Researcher: The target is a DUF503 domain-containing protein from Gemmatimonadota.

Target sequence: MSTRPHVVVLTFQLSIPGCRSLKEKRGVLRSVVDRLRSRYPVSVAETGSQDVHDRGEVTVAFVTSDARRGDSIASRVDTFLEETPRVLILGTRREDH

Starting binder sequence: MSILEKIAKLLEEQARKYGFEEVAELAKELFEEFKKKNPDSKKAKEYLEELVFMVKNIPDMPKQKRHLLQFIKVIAEELEEEEKQ

This is the structural model for those sequences.
């Protein structure tokens, strides 16, 4: 029996190219975070680039014991961010723990 | 730097990061066009069409291709928005 719960952590480096202030960025990223939380069974937080007004970092984490479900959630989150207005993905990173 | 310049520069950087050097070089030409005092929108649109063609013909890495196509789409939308002015 090798089914074992593990944590998937997804980190997304984002650009918000039309953003002109840290206050505006906070609003855009808060909306992204709130939408991710409501659509997927995940924890989400802003985790970096706090000092740069047109860049952000969002980290998503969830527990799974099913590799296919974990891959499906990861793919859906990436697609959600790709399709989000005002936001461009600069980089992605996945860690399984 | 204008929004078009910023996104074109990011496209160049992302393409180079992914190892797509020909895409990066064309994105650099697009960036340089947007830097001009009076950018030629017809020339910019021709660059965008060529960029779409090049990216769609990359044989692997479907996630990176989708990300790059999104950059190109956003540039095209922003260019059209500016033409309405």
């Amino acid at each position: 029996m090798s089914t074992r719960p593990h944590v998937v952590v997804l980190t997304f480096q984002l650009s918000i190219p039309g953003c002109r202030s840290l206050k505006e960025k906070r609003g855009v990223l808060r909306s992204v975070v709130d939408r991710l939380r409501s659509r997927y069974p995940v924890s989400v937080a802003e985790t970096g680039s706090q000092d740069v007004h047109d860049r952000g970092e969002v980290t998503v984490a969830f527990v799974t014991s099913d590799a296919r479900r974990g891959d499906s959630i990861a793919s859906r989150v990436d697609t959600f961010l790709e399709e989000t207005p005002r936001v461009l993905i600069l980089g992605t990173r996945r860690e399984d723990h | 730097m204008s929004i078009l310049e910023k996104i074109a520069k990011l496209l160049e950087e992302q393409a180079r990061k992914y190892g797509f050097e020909e895409v990066a070089e064309l994105a650099k030409e697009l960036f340089e066009e947007f830097k001009k005092k009076n950018p030629d929108s017809k020339k910019a649109k021709e660059y965008l069409e060529e960029l779409v063609f090049m990216v769609k013909n990359i044989p692997d890495m479907p996630k990176q291709k989708r990300h790059l196509l999104q950059f190109i789409k956003v540039i095209a939308e922003e260019l059209e928005e500016e033409e309405k002015q």

Modeller: Every structure and binding outcome here is computed rather than measured.

Researcher: What happens with tryptophan in place of Leu10, lysine in place of Gln14 and lysine in place of His67 on the binder?

Modeller: Computed binding goes down sharply, and no reliable complex emerges. Originally, Gln14 in helix 1 hydrogen-bonds to the backbone of target Leu90, while nearby Leu10 only grazes the target. His67 in helix 4 hydrogen-bonds to target Asp78. No single replacement can be blamed.

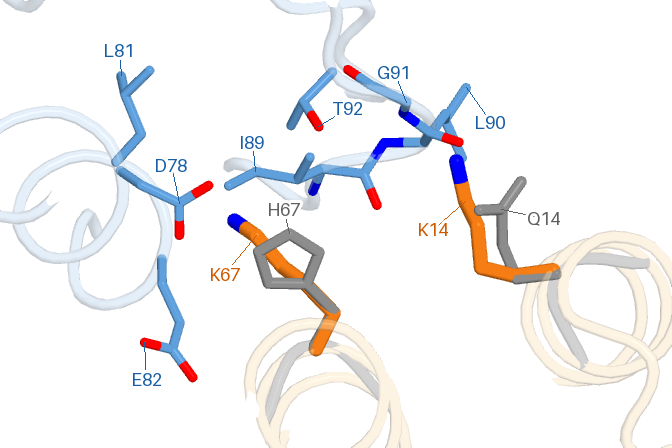
Lysines at binder positions 14 and 67 are overlaid on the earlier pose near target Asp78, Glu82 and Leu90, with old side chains gray, new ones orange and target residues blue. In every panel, a dashed line is a polar contact in that particular model; the discussion ignores those that don't recur across predictions.

Researcher: And tyrosine in place of Lys63, glutamine in place of His67 and tyrosine in place of Phe71?

Modeller: Predicted binding is much weaker, again without a dependable pose. In the starting design, Lys63 and His67 meet target Asp78, and Phe71 rests on target Leu88 and Leu90. Disturbing both polar and greasy contacts may be too much for helix 4.

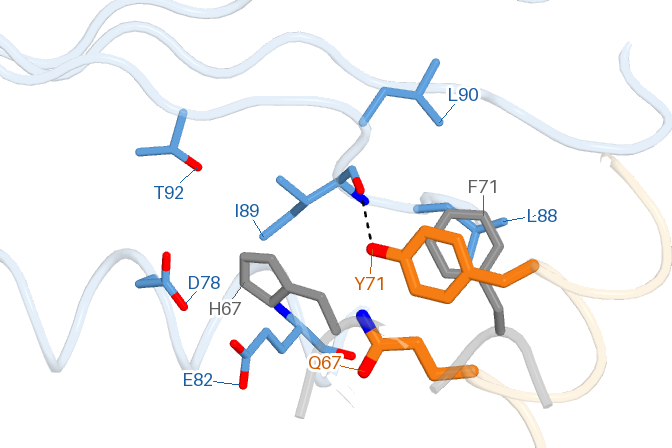
Binder Gln67 and Tyr71 are shown with target Asp78, Glu82, Leu88 and Leu90.

Researcher: What about just isoleucine in place of Leu10?

Modeller: That is predicted to diminish binding. Both side chains only brush the target, but binder Phe71 loses contact with target Leu90. Isoleucine branches closer to the backbone, which may unsettle neighbouring packing.

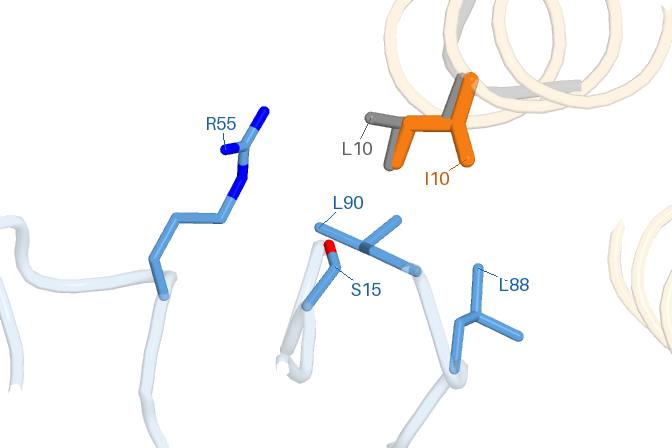
Isoleucine replaces binder Leu10 near target Ser15, Arg55, Leu88 and Leu90.

Researcher: Arginine in place of Gln14?

Modeller: Computed binding falls steeply, with no trustworthy pose. Glutamine's amide reaches the backbone of target Leu90, at a strand, and the larger, charged arginine may fit that spot poorly.

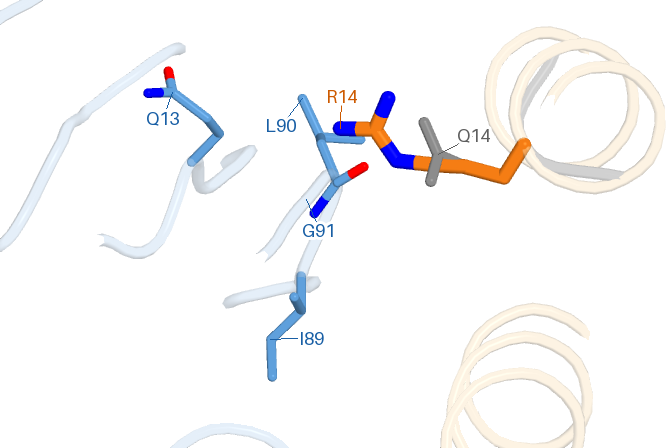
Arginine replacing binder Gln14 is overlaid on the earlier pose near target Ile89, Leu90 and Gly91.

Researcher: Histidine in place of Gln70?

Modeller: Predicted binding is weaker. This helix 4 residue keeps glutamine's contact with target Glu82 and adds a hydrogen bond to its backbone, so the contacts don't explain the decline.

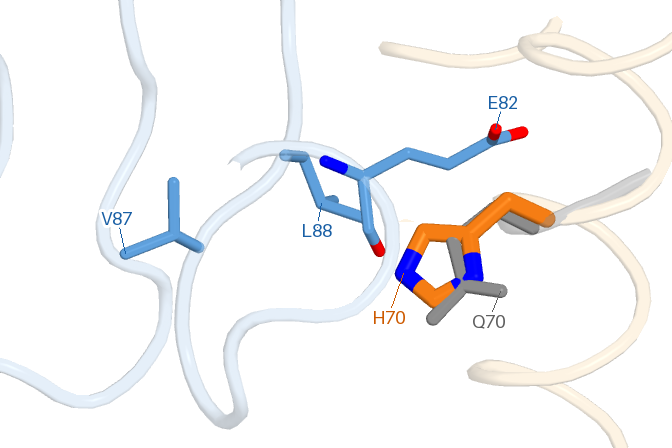
Histidine replaces binder Gln70 beside target Glu82, Val87 and Leu88.

Researcher: How does a mutant fare with threonine in place of Ile7, isoleucine in place of Leu10 and isoleucine in place of Tyr18?

Modeller: Its computed binding goes down. Ile7 lies against target Pro17, which the smaller threonine hardly reaches. Ile10 settles on target Leu90, while position 18 makes no lasting contact. Binder Lys17 and Phe71 let go of Leu90, and Lys63 loses its hydrogen bond to target Thr92. Ile10 is unfavorable alone, but each replacement's share here is unclear.

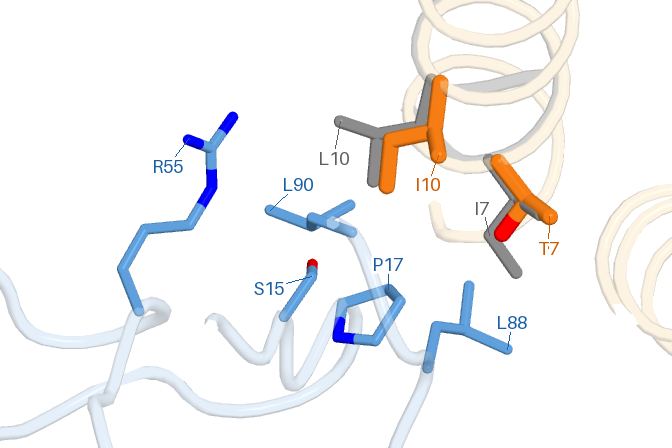
Binder Thr7 and Ile10 are shown with target Ser15, Pro17, Leu88 and Leu90.

Researcher: Methionine in place of Gln70?

Modeller: This is predicted to diminish binding greatly, leaving the pose uncertain. Glutamine sits against target Glu82, and a greasy side chain probably suits that polar setting poorly.

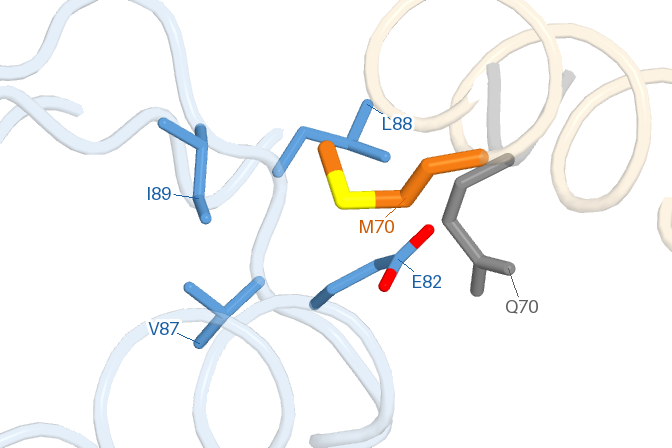
Methionine replacing binder Gln70 is overlaid on the earlier pose near target Glu82, Val87 and Leu88.

Researcher: Arginine in place of His67?

Modeller: Computed binding goes up, making this the best design so far. Histidine hydrogen-bonds to target Asp78, whereas arginine forms salt bridges with both Asp78 and Glu82 and keeps the contact with target Ile89. Binder Lys63 now pairs with Asp78 too. Arginine's broad, positive tip seems well suited to spanning these acids on the target's helix.

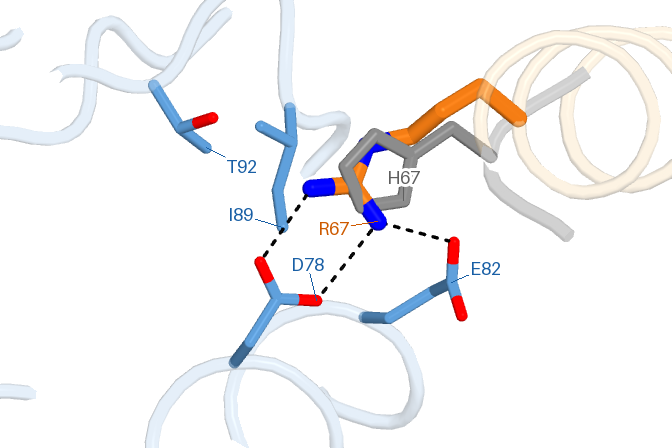
Arginine replaces binder His67 near target Asp78, Glu82 and Ile89.

Researcher: Keeping Arg67, what does glutamate in place of Lys42 do?

Modeller: Predicted binding is essentially unchanged. Neither side chain at this helix 3 position holds on to the target, and the replacement is not kept.

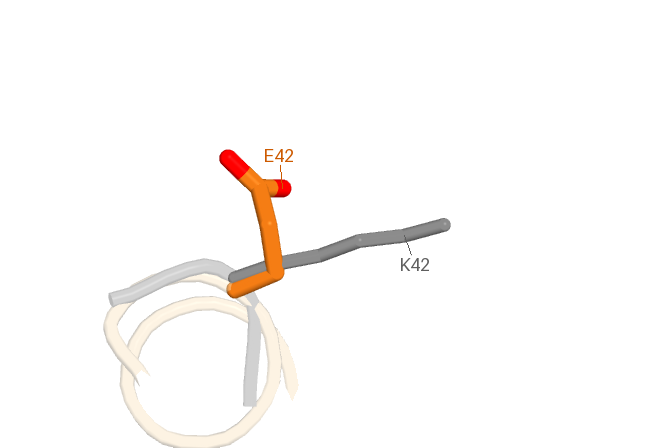
Glutamate replaces binder Lys42, with no target residue close enough to draw.

Researcher: Methionine in place of Ile7, aspartate in place of Leu10 and lysine in place of Arg67?

Modeller: Computed binding drops heavily, and the binder has no convincing placement. In the best design so far, Ile7 covers target Pro17, Leu10 now rests on target Leu90, and Arg67 spans the acids. Aspartate may be unwelcome beside Leu90, and lysine may span less well, but these effects aren't separated.

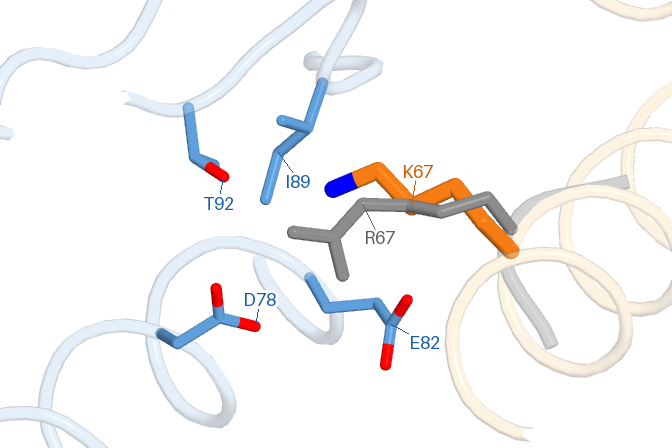
Lysine replacing binder Arg67 is overlaid on the earlier pose near target Asp78, Glu82 and Ile89.

Researcher: What about methionine in place of Gln70 now that Arg67 is present?

Modeller: Predicted binding is again far weaker, with no reliable pose. Gln70 here only skims target Glu82 and Leu88, so lost contacts explain little, though a polar tip may still matter.

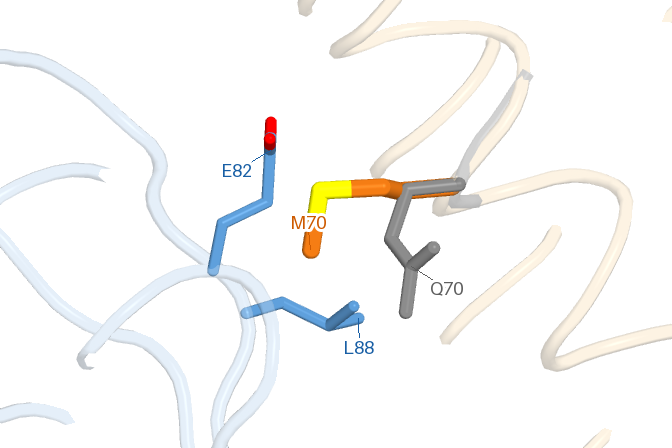
Methionine replacing binder Gln70 is overlaid on the earlier pose beside target Glu82 and Leu88.

Researcher: Methionine in place of Arg67?

Modeller: Computed binding goes down a long way, and no credible complex forms. Methionine can offer neither arginine's salt bridges nor histidine's hydrogen bond to target Asp78, suggesting that a long, greasy chain is not enough.

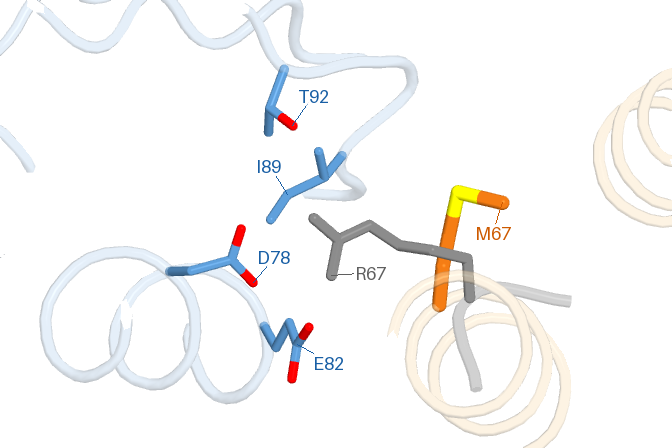
Methionine replaces binder Arg67, shown with target Asp78, Glu82 and Ile89.

Researcher: Lysine in place of Gln70?

Modeller: This replacement is predicted to boost binding and is carried forward. Where glutamine hardly makes contact, lysine hydrogen-bonds to the backbone of target Glu82, Thr84 and Val87 and lies along Leu88, although binder Arg66 loses its salt bridge to Glu82. A flexible chain with a positive tip probably reaches those carbonyl oxygens better than glutamine or histidine, while methionine cannot donate to them.

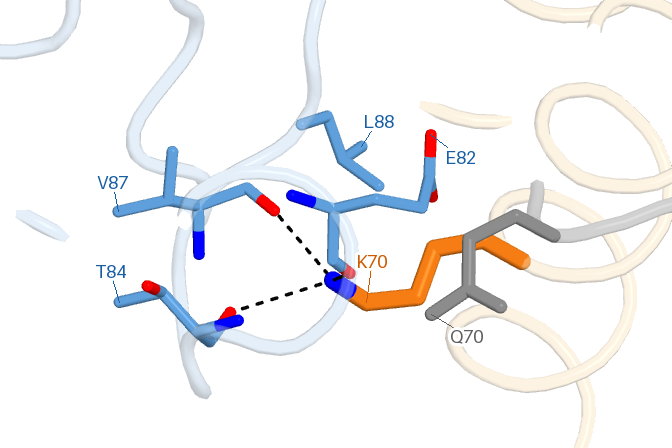
Lysine replaces binder Gln70 among target Glu82, Thr84, Val87 and Leu88.

Researcher: With Arg67 and Lys70 retained, what about glutamate in place of Leu10, lysine in place of Gln14 and lysine in place of Glu80?

Modeller: Predicted binding is much weaker. Glu10 stays against target Leu90 and gains a hydrogen bond to target Ser15 and a salt bridge to target Arg55. Lys14 preserves glutamine's contacts, and position 80 remains uninvolved. Binder Lys17 does lose its bond to the Leu90 backbone, but the contacts hardly explain so large a fall. Burying charges near Leu90 may be costly.

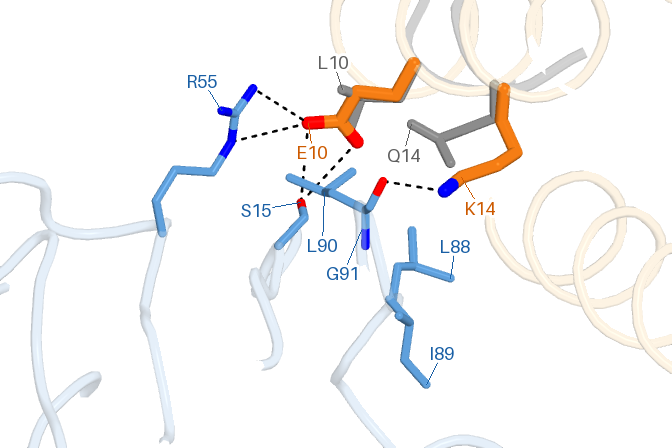
Binder Glu10 and Lys14 are shown with target Ser15, Arg55 and Leu90.

Researcher: Lysine in place of Met61?

Modeller: Computed binding stays about level. This loop position makes no persistent target contact either way, and methionine stays.

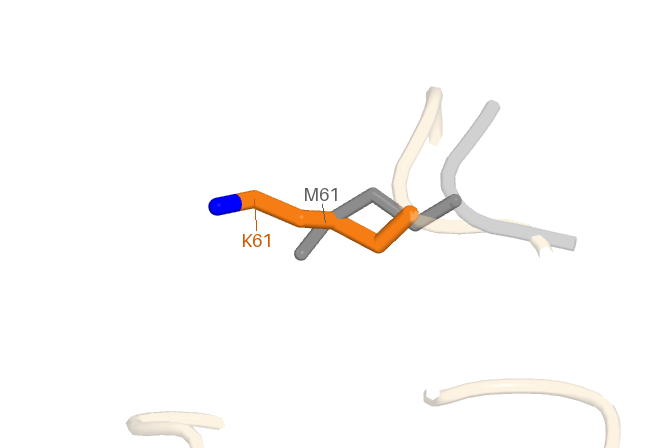
Lysine replaces binder Met61, with no target residue near enough to show.

Researcher: Tyrosine in place of Phe71, on its own?

Modeller: The added hydroxyl is predicted to diminish binding severely. Tyrosine still touches target Leu88 and hydrogen-bonds to the backbone of target Ile89, but loses phenylalanine's contact with Leu90. Binder Arg66 also leaves target Glu82. The new bond apparently cannot repay the disturbed hydrophobic fit.

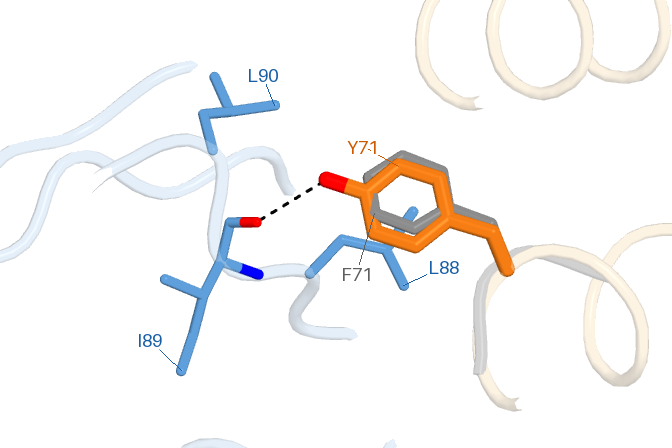
Tyrosine replaces binder Phe71 beside target Leu88, Ile89 and Leu90.

Researcher: Serine in place of Lys84?

Modeller: Predicted binding barely moves. Neither residue engages the target from this end of helix 4, so lysine remains.

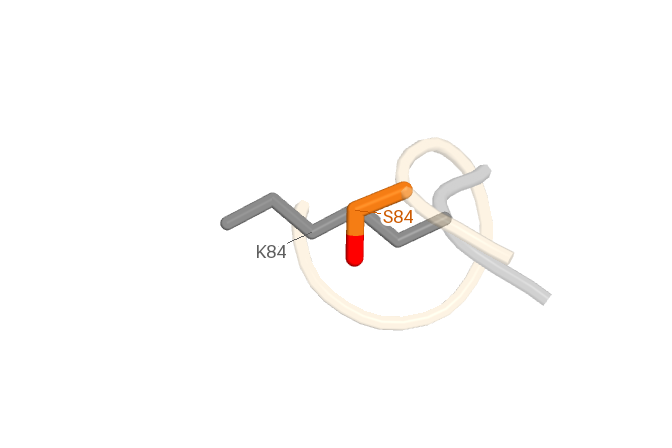
Serine replaces binder Lys84, with no target residue within drawing range.

Researcher: Lysine in place of Leu26, lysine in place of Phe53 and glycine in place of Asp60?

Modeller: Predicted binding is stronger, and this mutant becomes the best design so far. These positions, in helix 2, helix 3 and a loop respectively, have no steady target contact before or after, so the interface offers no explanation. The binder's fold or overall charge might be involved, but no one replacement can be credited.

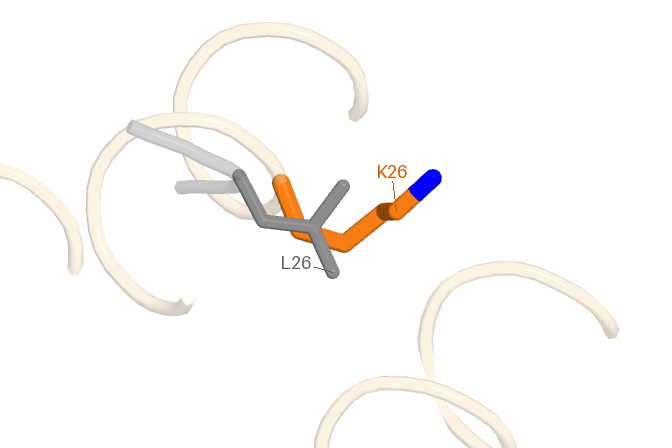
Lysine replaces binder Leu26, with no target residue close enough to appear.

Researcher: On that background, proline in place of Lys37?

Modeller: Computed binding is much the same. Neither residue in this loop maintains a target contact, and proline is not adopted.

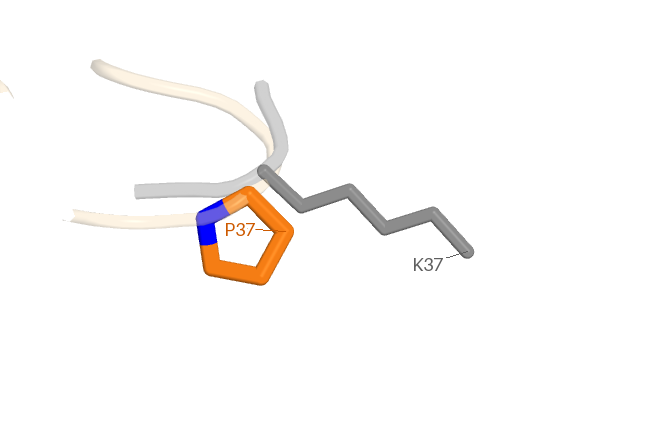
Proline replaces binder Lys37, with no target residue nearby to draw.

Researcher: Which design is best overall?

Modeller: The one carrying Lys26, Lys53, Gly60, Arg67 and Lys70. Its predicted binding is far stronger than the starting design's, and its interface is modelled with confidence.

Final binder sequence: MSILEKIAKLLEEQARKYGFEEVAEKAKELFEEFKKKNPDSKKAKEYLEELVKMVKNIPGMPKQKRRLLKFIKVIAEELEEEEKQ

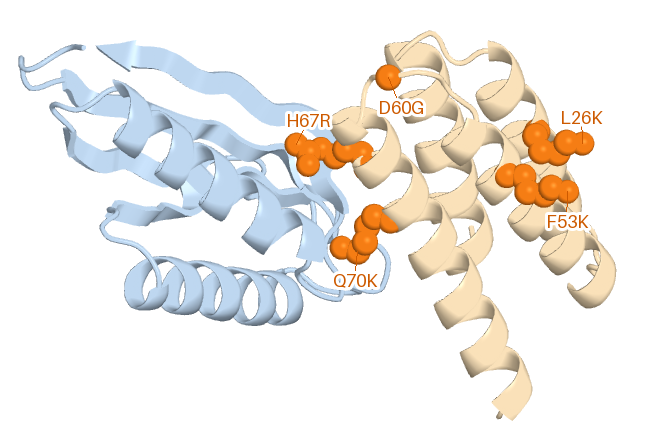
The final complex shows the target in pale blue and the binder in pale orange, with side chains that differ from the start as orange spheres.

Researcher: What does this target want from a binder?

Modeller: The predictions favor positive residues on helix 4: Lys63 against target Asp78, Arg67 spanning Asp78 and Glu82, and Lys70 reaching the backbone of Glu82, Thr84 and Val87. Beside them, Phe71 supplies a nonpolar ring for target Leu88 and Leu90.

On helix 1, they favor leucine at 10 against target Leu90, with Gln14 and Lys17 hydrogen-bonding to that residue's backbone. Ile3 and Ile7 cover target Pro17, and Lys6 pairs with target Asp54, though none of these is changed alone.

They argue against methionine at 67 or 70, histidine at 70, tyrosine at 71, arginine at 14 and isoleucine at 10. Acids at 10 are suspect, but appear only in combinations. An extra hydrogen bond is no guarantee of stronger predicted binding, especially when packing on target Leu90 is lost.